Antibody substitutions against a putative transcriptional regulator from Actinomycetes

The surface this antibody covers is mostly helical, with short loops alongside, and mixes small hydrophobic side chains with aspartates and arginines. It belongs to a putative transcriptional regulator from Actinomycetes, and the binder is an Fv, the paired heavy-chain and light-chain variable domains. All structures and binding effects here are computed, not measured, and may be mistaken.

Target sequence: MTIIDRMSRRGYAAGMSGVIDETHPGADELRLSAVLAALSDPARLAAVRALAAVDEVACTELQQRAGLTIGRSTFSYHQRVLREAGVLQARVRGARRMLSLRRDDLDANFPGLLDAVLDTAAEKL

Starting antibody: VH: QVQLVESGGGVVQPGRSLRLSCAASGFTVEDYIMHWVRQTPDRGLEWVAIIAGESGYEFYADSVKGRFTISRDNYKNTLYLQMNSLRAEDTAVYFCARVSLRYNSRNGMAYWGQGTLVTVSS VL: DIQMTQSPSTLSASVGDRVTITCRASQSISSYLAWYQQKPGKAPKLLIYKASTLQTGVPSRFSGSGSGTEFTLTISGLQPDDFVTYYCLQLRLPHTFGQGTKVEIK

Backbone model:
């Protein structure tokens, strides 16, 4: 049994209601340093901004919505970094993986952090 | 000052098209999530469409999907709503609106125009 | 789509009264709810977002509470300008408004 096999099965549950299908930290396991590191990349920020405008996005659609022209495997790496830091989660809904921001968990653990990242101090005049 | 001014409303026959404009000042339209919302006396407020992000991601209410297109012209700093195949049920005052801060849709629509009336009647 | 049921449809009150308006969502919307005020012939004005956060420039007599499916707007000490219509808006896509509550002078 490979590590990949265990990780692939860990997130799955019977049913379609968005049980997490891949590993990510629990709400009590979030680390500020990991979250900040995940948010420090321009491609990951673009992905986070695209998720912030909506409730959830199909995994296959997020790259286009973020305006990213990078390779598919590079984008999959960025998704994994965000998920493993606890910034986003994946839920299985039928045949599709749906991605969303873990807004409530981030807000509870790091008050004001996500808002600052998403909402610039550029309120003006 | 942030200001939004809608125009392009009028009386049109069912099945025709109309394009609404929302001229923005005090900010750059591509920097903010923008919406169209409409209102009738009997159905109240109804959200119509959103355009967001630098890619211009669009999402529509089911009642207008496939008939209406939200867009923007960043040179003219203007938001548009192209309304095709108009129906009597599309009769409403149409508002454009902007969120308070750039990318966060959860803050709601903080800035509104005063609306433009669209009447679809034969 | 998430339906918002707003109650009451009409509310009669006097200047100085404390009133409460309720919105119920057909499914959980976490805290993704805003409250709007609308005067006749004008655009809606944002009062509260994220269920309980007061928009800049809005008087502190307005407050909001709730999460999940039940939300309230409270106006403490009604003023003459408060006798207008109020809407809730849920902020999952597609966004949906409540039917509105008209606050009338008794």

Residues are numbered sequentially along each chain, not by an antibody convention. At the start, the heavy-chain loop CDR-H2 lies against target V54 and R65, while CDR-H3 reaches both target A53 and the stretch from D115 to T120. Each mutant is made from, and compared with, the current lead, which is initially the starting antibody.

The first mutant combines heavy-chain R102E and Y111R, and is predicted to bind far more weakly. Heavy-chain R102 rests against target T120 and Y111 has no stable contact, but the mutant cannot be placed reliably. A glutamate may be repelled by nearby target D119 and E123, though the two substitutions cannot be judged separately.

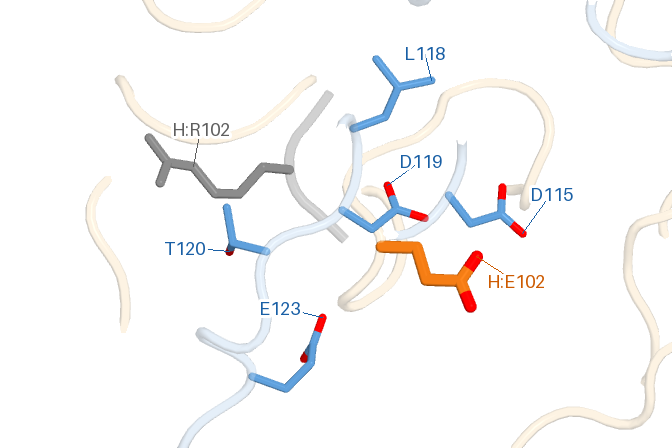
Heavy-chain R102E laid onto the earlier pose near target D119, T120 and E123, with the old side chain gray, the new one orange and target residues blue. Only one of the repeated predictions is pictured each time, with dashes for its possible hydrogen bonds; the discussion ignores those that don't recur across predictions.

With heavy-chain A52M and S100Y, the antibody is much less likely to bind, by the model. Heavy-chain A52 only grazes target A53, and heavy-chain S100 makes no lasting contact. No dependable binding arrangement emerges afterward. Both new side chains are larger, so either might crowd the loops.

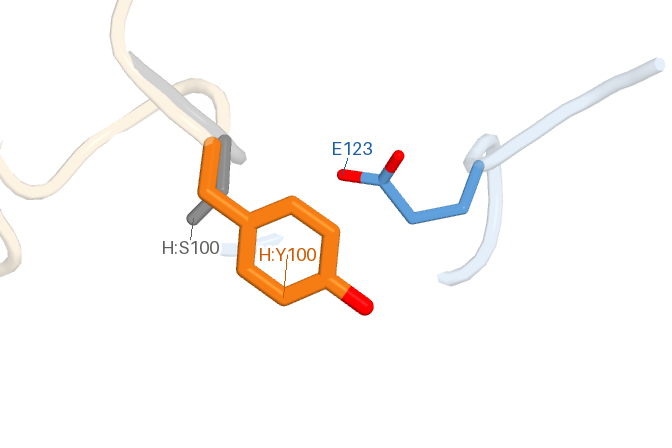
Heavy-chain S100Y laid onto the earlier pose, with target E123.

Heavy-chain Y57V leaves predicted binding about the same. The tyrosine in CDR-H2 lies against target V54 and R65; valine keeps both and adds target V57, while hydrogen bonds elsewhere are both gained and lost. A smaller hydrophobic group seems an adequate stand-in for tyrosine, and the starting antibody remains the current lead.

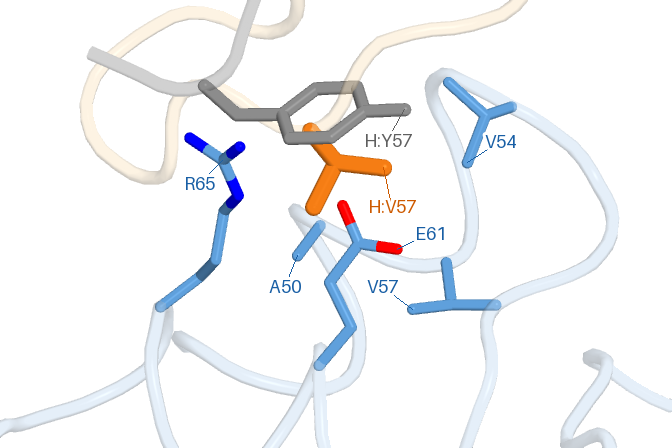
Heavy-chain Y57V among target V54, V57 and R65.

Light-chain Y32R is expected to hurt badly. This CDR-L1 tyrosine sits against target R103, and with arginine there the model finds no convincing placement. Aromatic rings pair well with arginine, so replacing the ring with a second positive charge plausibly turns attraction into repulsion.

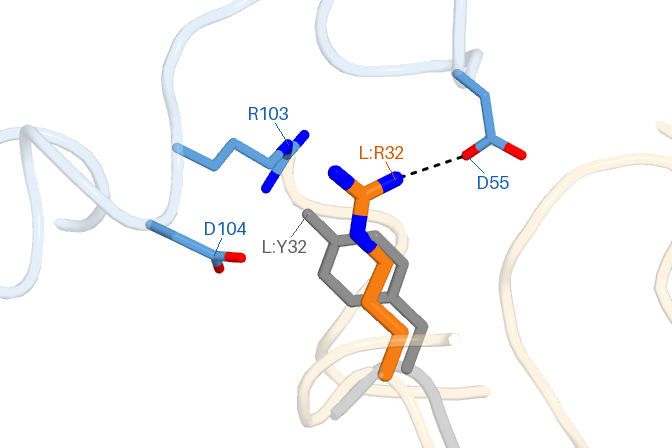
Light-chain Y32R beside target D55, R103 and D104.

Heavy-chain Y57F is predicted to boost binding. Where tyrosine meets target V54 and R65, phenylalanine also reaches target A50, V57 and E61. Nearby, heavy-chain S55 loses its hydrogen bond to target R65 and heavy-chain G56 gains one. Removing the hydroxyl probably lets the ring settle among nonpolar atoms without the cost of burying a polar group. This mutant becomes the current lead.

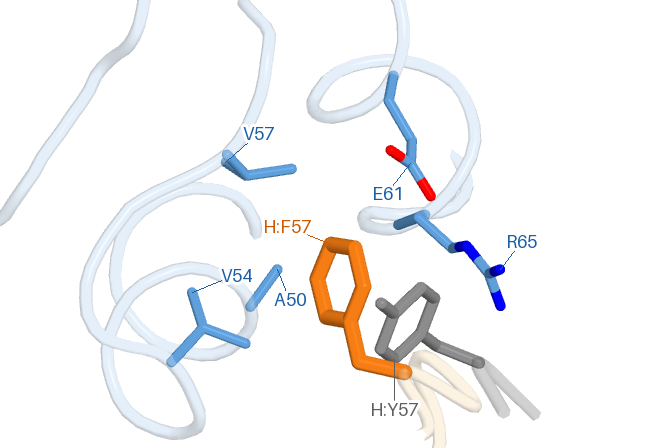
Heavy-chain Y57F with target A50, V54, V57, E61 and R65.

With light-chain L93A, the modelled interface deteriorates sharply. The CDR-L3 leucine covers target V54 and D55, and its backbone hydrogen-bonds to that aspartate. The mutant has no trustworthy pose. Alanine could still offer the backbone bond, which suggests that the missing hydrophobic bulk is what matters.

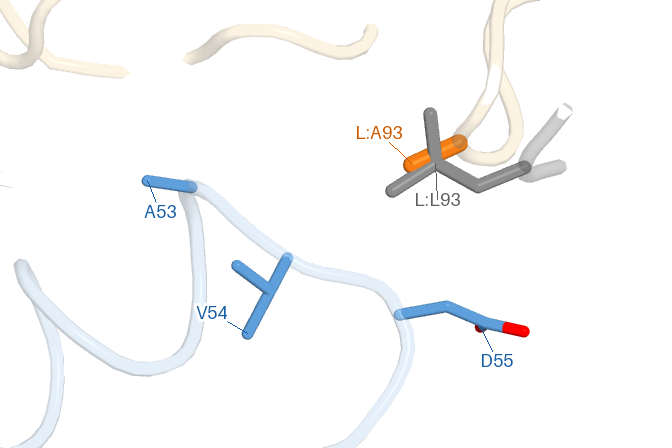
Light-chain L93A next to target A53, V54 and D55.

The mutant carrying heavy-chain G53P and S105P is predicted to bind more tightly. Heavy-chain position 53 has no stable contact before or after. At 105, serine's hydrogen bonds to target A52 and A53 give way to proline resting on target A52. The antibody shifts, losing some contacts but bringing heavy-chain I50, F57 and F59 against target A53, L62 and D55, respectively. Proline restricts backbone motion and may hold these loops in a suitable shape, although neither substitution can take sole credit. Both enter the current lead.

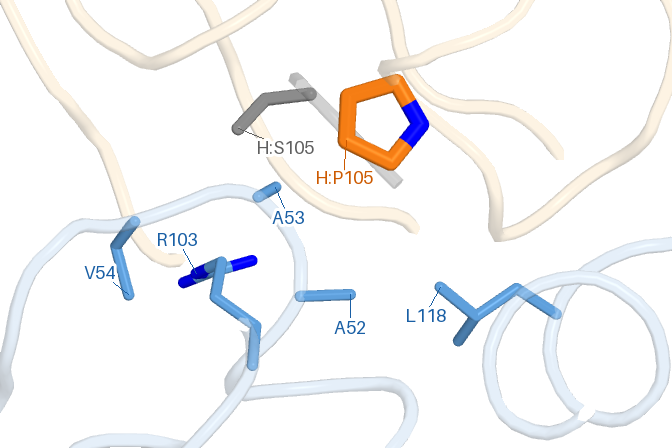
Heavy-chain S105P near target A52, A53 and V54.

Restoring the hydroxyl through heavy-chain F57Y is predicted to diminish binding greatly. Phenylalanine touches target A50, V57, E61, L62 and R65, whereas the tyrosine version cannot be positioned with confidence. This agrees with the earlier comparison and suggests that a hydroxyl fits this patch poorly.

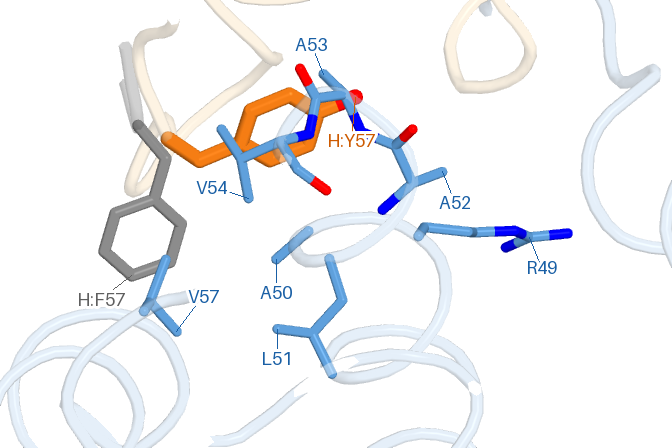
Heavy-chain F57Y laid onto the earlier pose, near target A50, V54 and V57.

Together, heavy-chain Y103F and P105S are expected to hurt. The ring at 103 keeps target R49 and L118 and gains a backbone hydrogen bond to the latter, but loses target T120. Serine recovers its bonds to target A52 and A53, and in the shifted pose heavy-chain F57 leaves target L62. Lost loop rigidity may outweigh the restored bonds, but either substitution could be responsible.

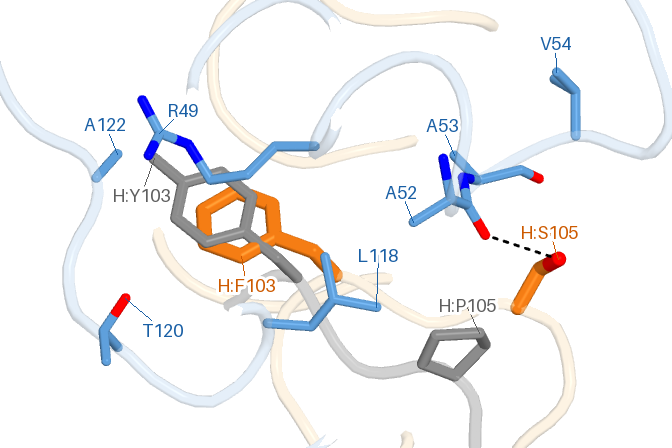
Heavy-chain Y103F and P105S with target R49, A52, A53 and L118.

Heavy-chain P105Y makes the antibody far less likely to bind, by the model. Proline touches only target A52, while tyrosine adds target A53 and R103 and a hydrogen bond to D55. However, the pose moves, and heavy-chain I50 and F59 lose their contacts with target A53 and D55. The large ring seems to gain its own contacts at the expense of the overall fit.

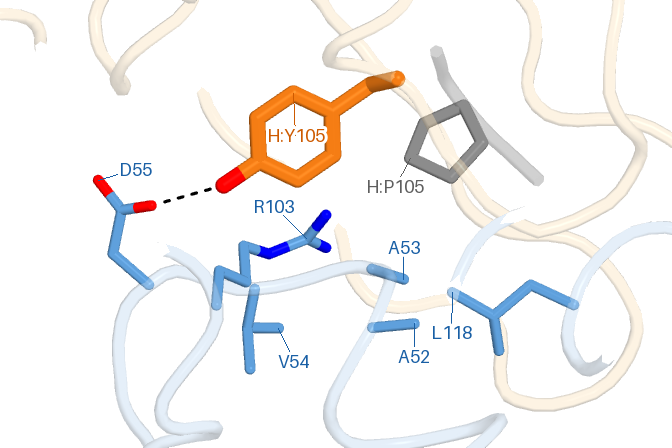
Heavy-chain P105Y among target A52, A53, D55 and R103.

The heavy-chain L101R mutant is predicted to bind more weakly. Leucine in CDR-H3 lies against target D119 and A121; arginine meets target D115 and forms a salt bridge with D119. Meanwhile, heavy-chain R106 loses its bridge to target D115, and CDR-H2 loses contacts too. The two arginines may compete for one acidic patch, so the new charge pair need not be a net gain.

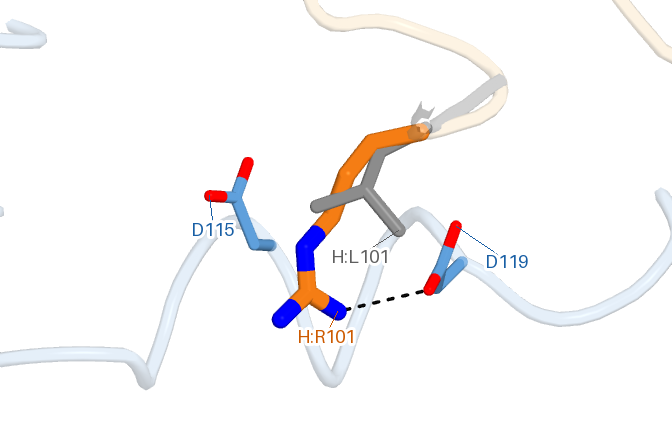
Heavy-chain L101R by target D115 and D119, with the old binder laid onto the new pose.

Heavy-chain N104K causes the modelled interface to deteriorate severely. Asparagine hydrogen-bonds to target D115 and D119 and nestles against L118, but lysine yields no reliable complex. Although a positive charge looks attractive beside two aspartates, lysine is probably too long to reproduce the amide's bonding geometry.

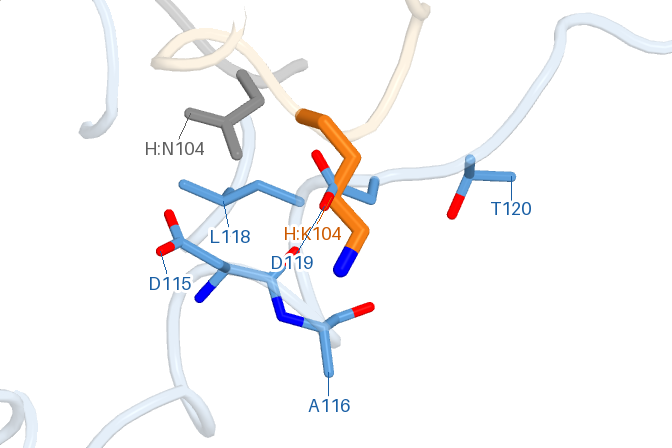
Heavy-chain N104K laid onto the earlier pose, beside target D115, L118 and D119.

With heavy-chain V99T, the modelled interface improves. Neither residue, at the base of CDR-H3, makes a stable target contact. The pose shifts so that heavy-chain S55, F57 and L101 gain target A50, V54 and D115, respectively, while heavy-chain I50 and F59 lose contacts. An indirect effect on loop shape is possible, but the contacts do not establish a cause. The substitution joins the current lead.

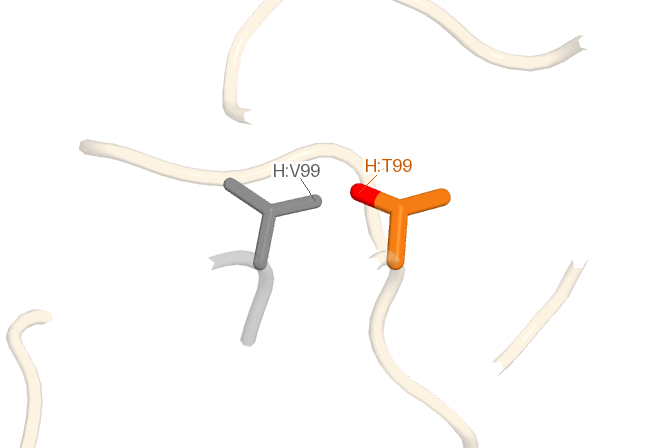
Heavy-chain V99T, with no target residue close enough to draw.

Heavy-chain F57K is expected to hurt greatly. Lysine forms a salt bridge with target E61 and still touches V54 and R65, but gives up the ring's contacts with target A50, V57 and L62. A charge pair apparently cannot make up for leaving that hydrophobic surface uncovered.

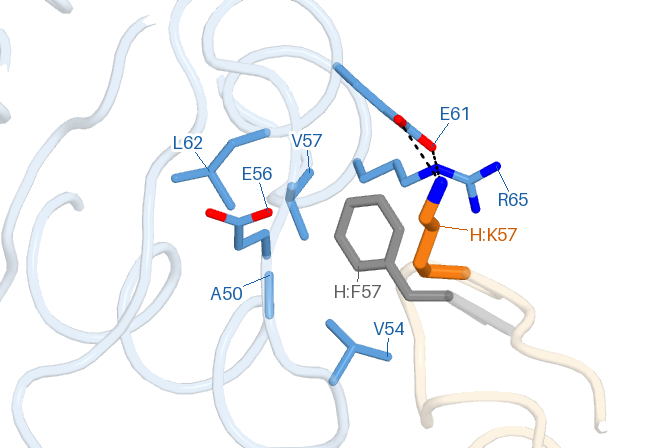
Heavy-chain F57K among target A50, V57, E61, L62 and R65.

Much weaker binding is predicted for heavy-chain R102I. In the current lead, the arginine lies against target D119 and hydrogen-bonds to it through its backbone. Isoleucine merely brushes target T120 through E123. A long, positive side chain probably suits this acidic stretch better than a branched, nonpolar one.

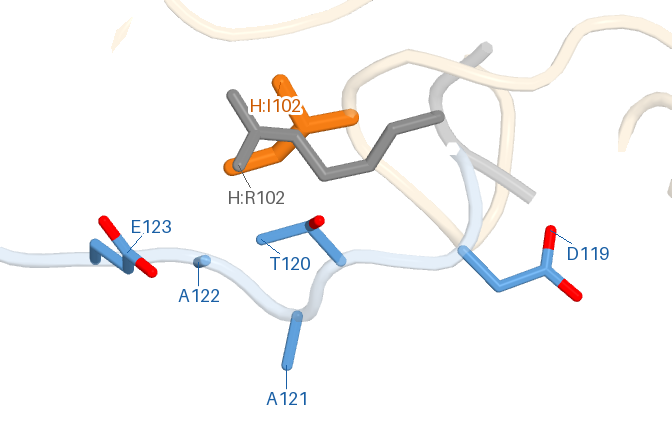
Heavy-chain R102I alongside target D119 through E123.

Heavy-chain P105G is predicted to diminish binding steeply. Proline now rests on target A53; glycine trades that for a backbone hydrogen bond with target A52, and heavy-chain S55 and R102 lose their bonds to target R65 and D119. Glycine is the most flexible residue, so a looser loop is a reasonable explanation.

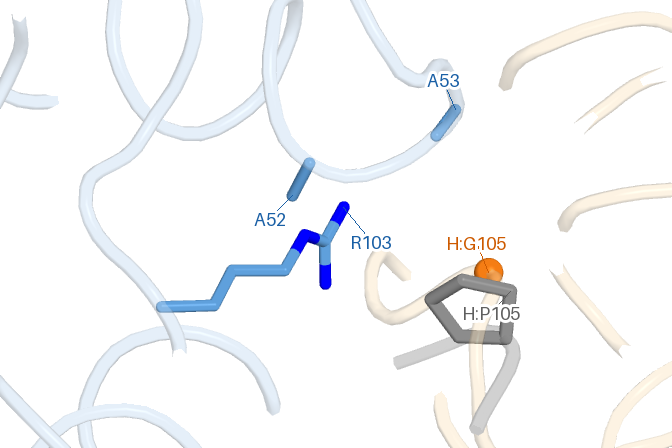
Heavy-chain P105G near target A52, A53 and R103.

The best design overall carries heavy-chain G53P, Y57F, V99T and S105P, with the light chain unchanged. It is predicted to bind far more tightly than the starting antibody, and its interface is modelled with confidence.

Final antibody: VH: QVQLVESGGGVVQPGRSLRLSCAASGFTVEDYIMHWVRQTPDRGLEWVAIIAPESGFEFYADSVKGRFTISRDNYKNTLYLQMNSLRAEDTAVYFCARTSLRYNPRNGMAYWGQGTLVTVSS VL: DIQMTQSPSTLSASVGDRVTITCRASQSISSYLAWYQQKPGKAPKLLIYKASTLQTGVPSRFSGSGSGTEFTLTISGLQPDDFVTYYCLQLRLPHTFGQGTKVEIK

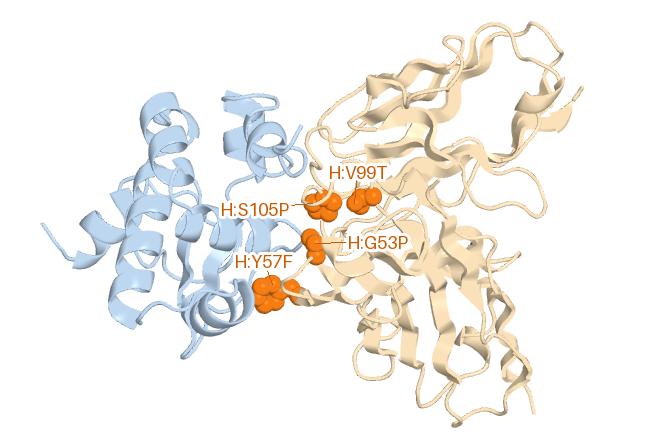
The whole final complex, with the target pale blue, the binder pale orange and side chains that differ from the start as orange spheres.

For this target, the predictions favor a nonpolar ring at heavy-chain 57, covering target A50, V54, V57 and L62 and the adjoining E61 and R65. Phenylalanine does best among the residues tried, ahead of smaller, hydroxyl-bearing or charged alternatives. At heavy-chain 105, they favor compact, rigid proline against target A52 or A53 over bulky tyrosine or flexible glycine. Threonine at heavy-chain 99 appears to help indirectly, while the separate value of proline at heavy-chain 53 is untested.

Along the acidic stretch around target D115 and D119, the model prefers to keep heavy-chain L101, R102 and the short amide of N104, with heavy-chain Y103 lying against target R49 and L118. It also favors a full-sized hydrophobic side chain at light-chain 93, over target V54, and tyrosine at light-chain 32, which ends up hydrogen-bonded to target D104 and D107. Above all, the predictions discourage swapping a well-fitted neutral residue for lysine or arginine just because an acidic residue is nearby: every such substitution here is expected to hurt, even when a salt bridge forms.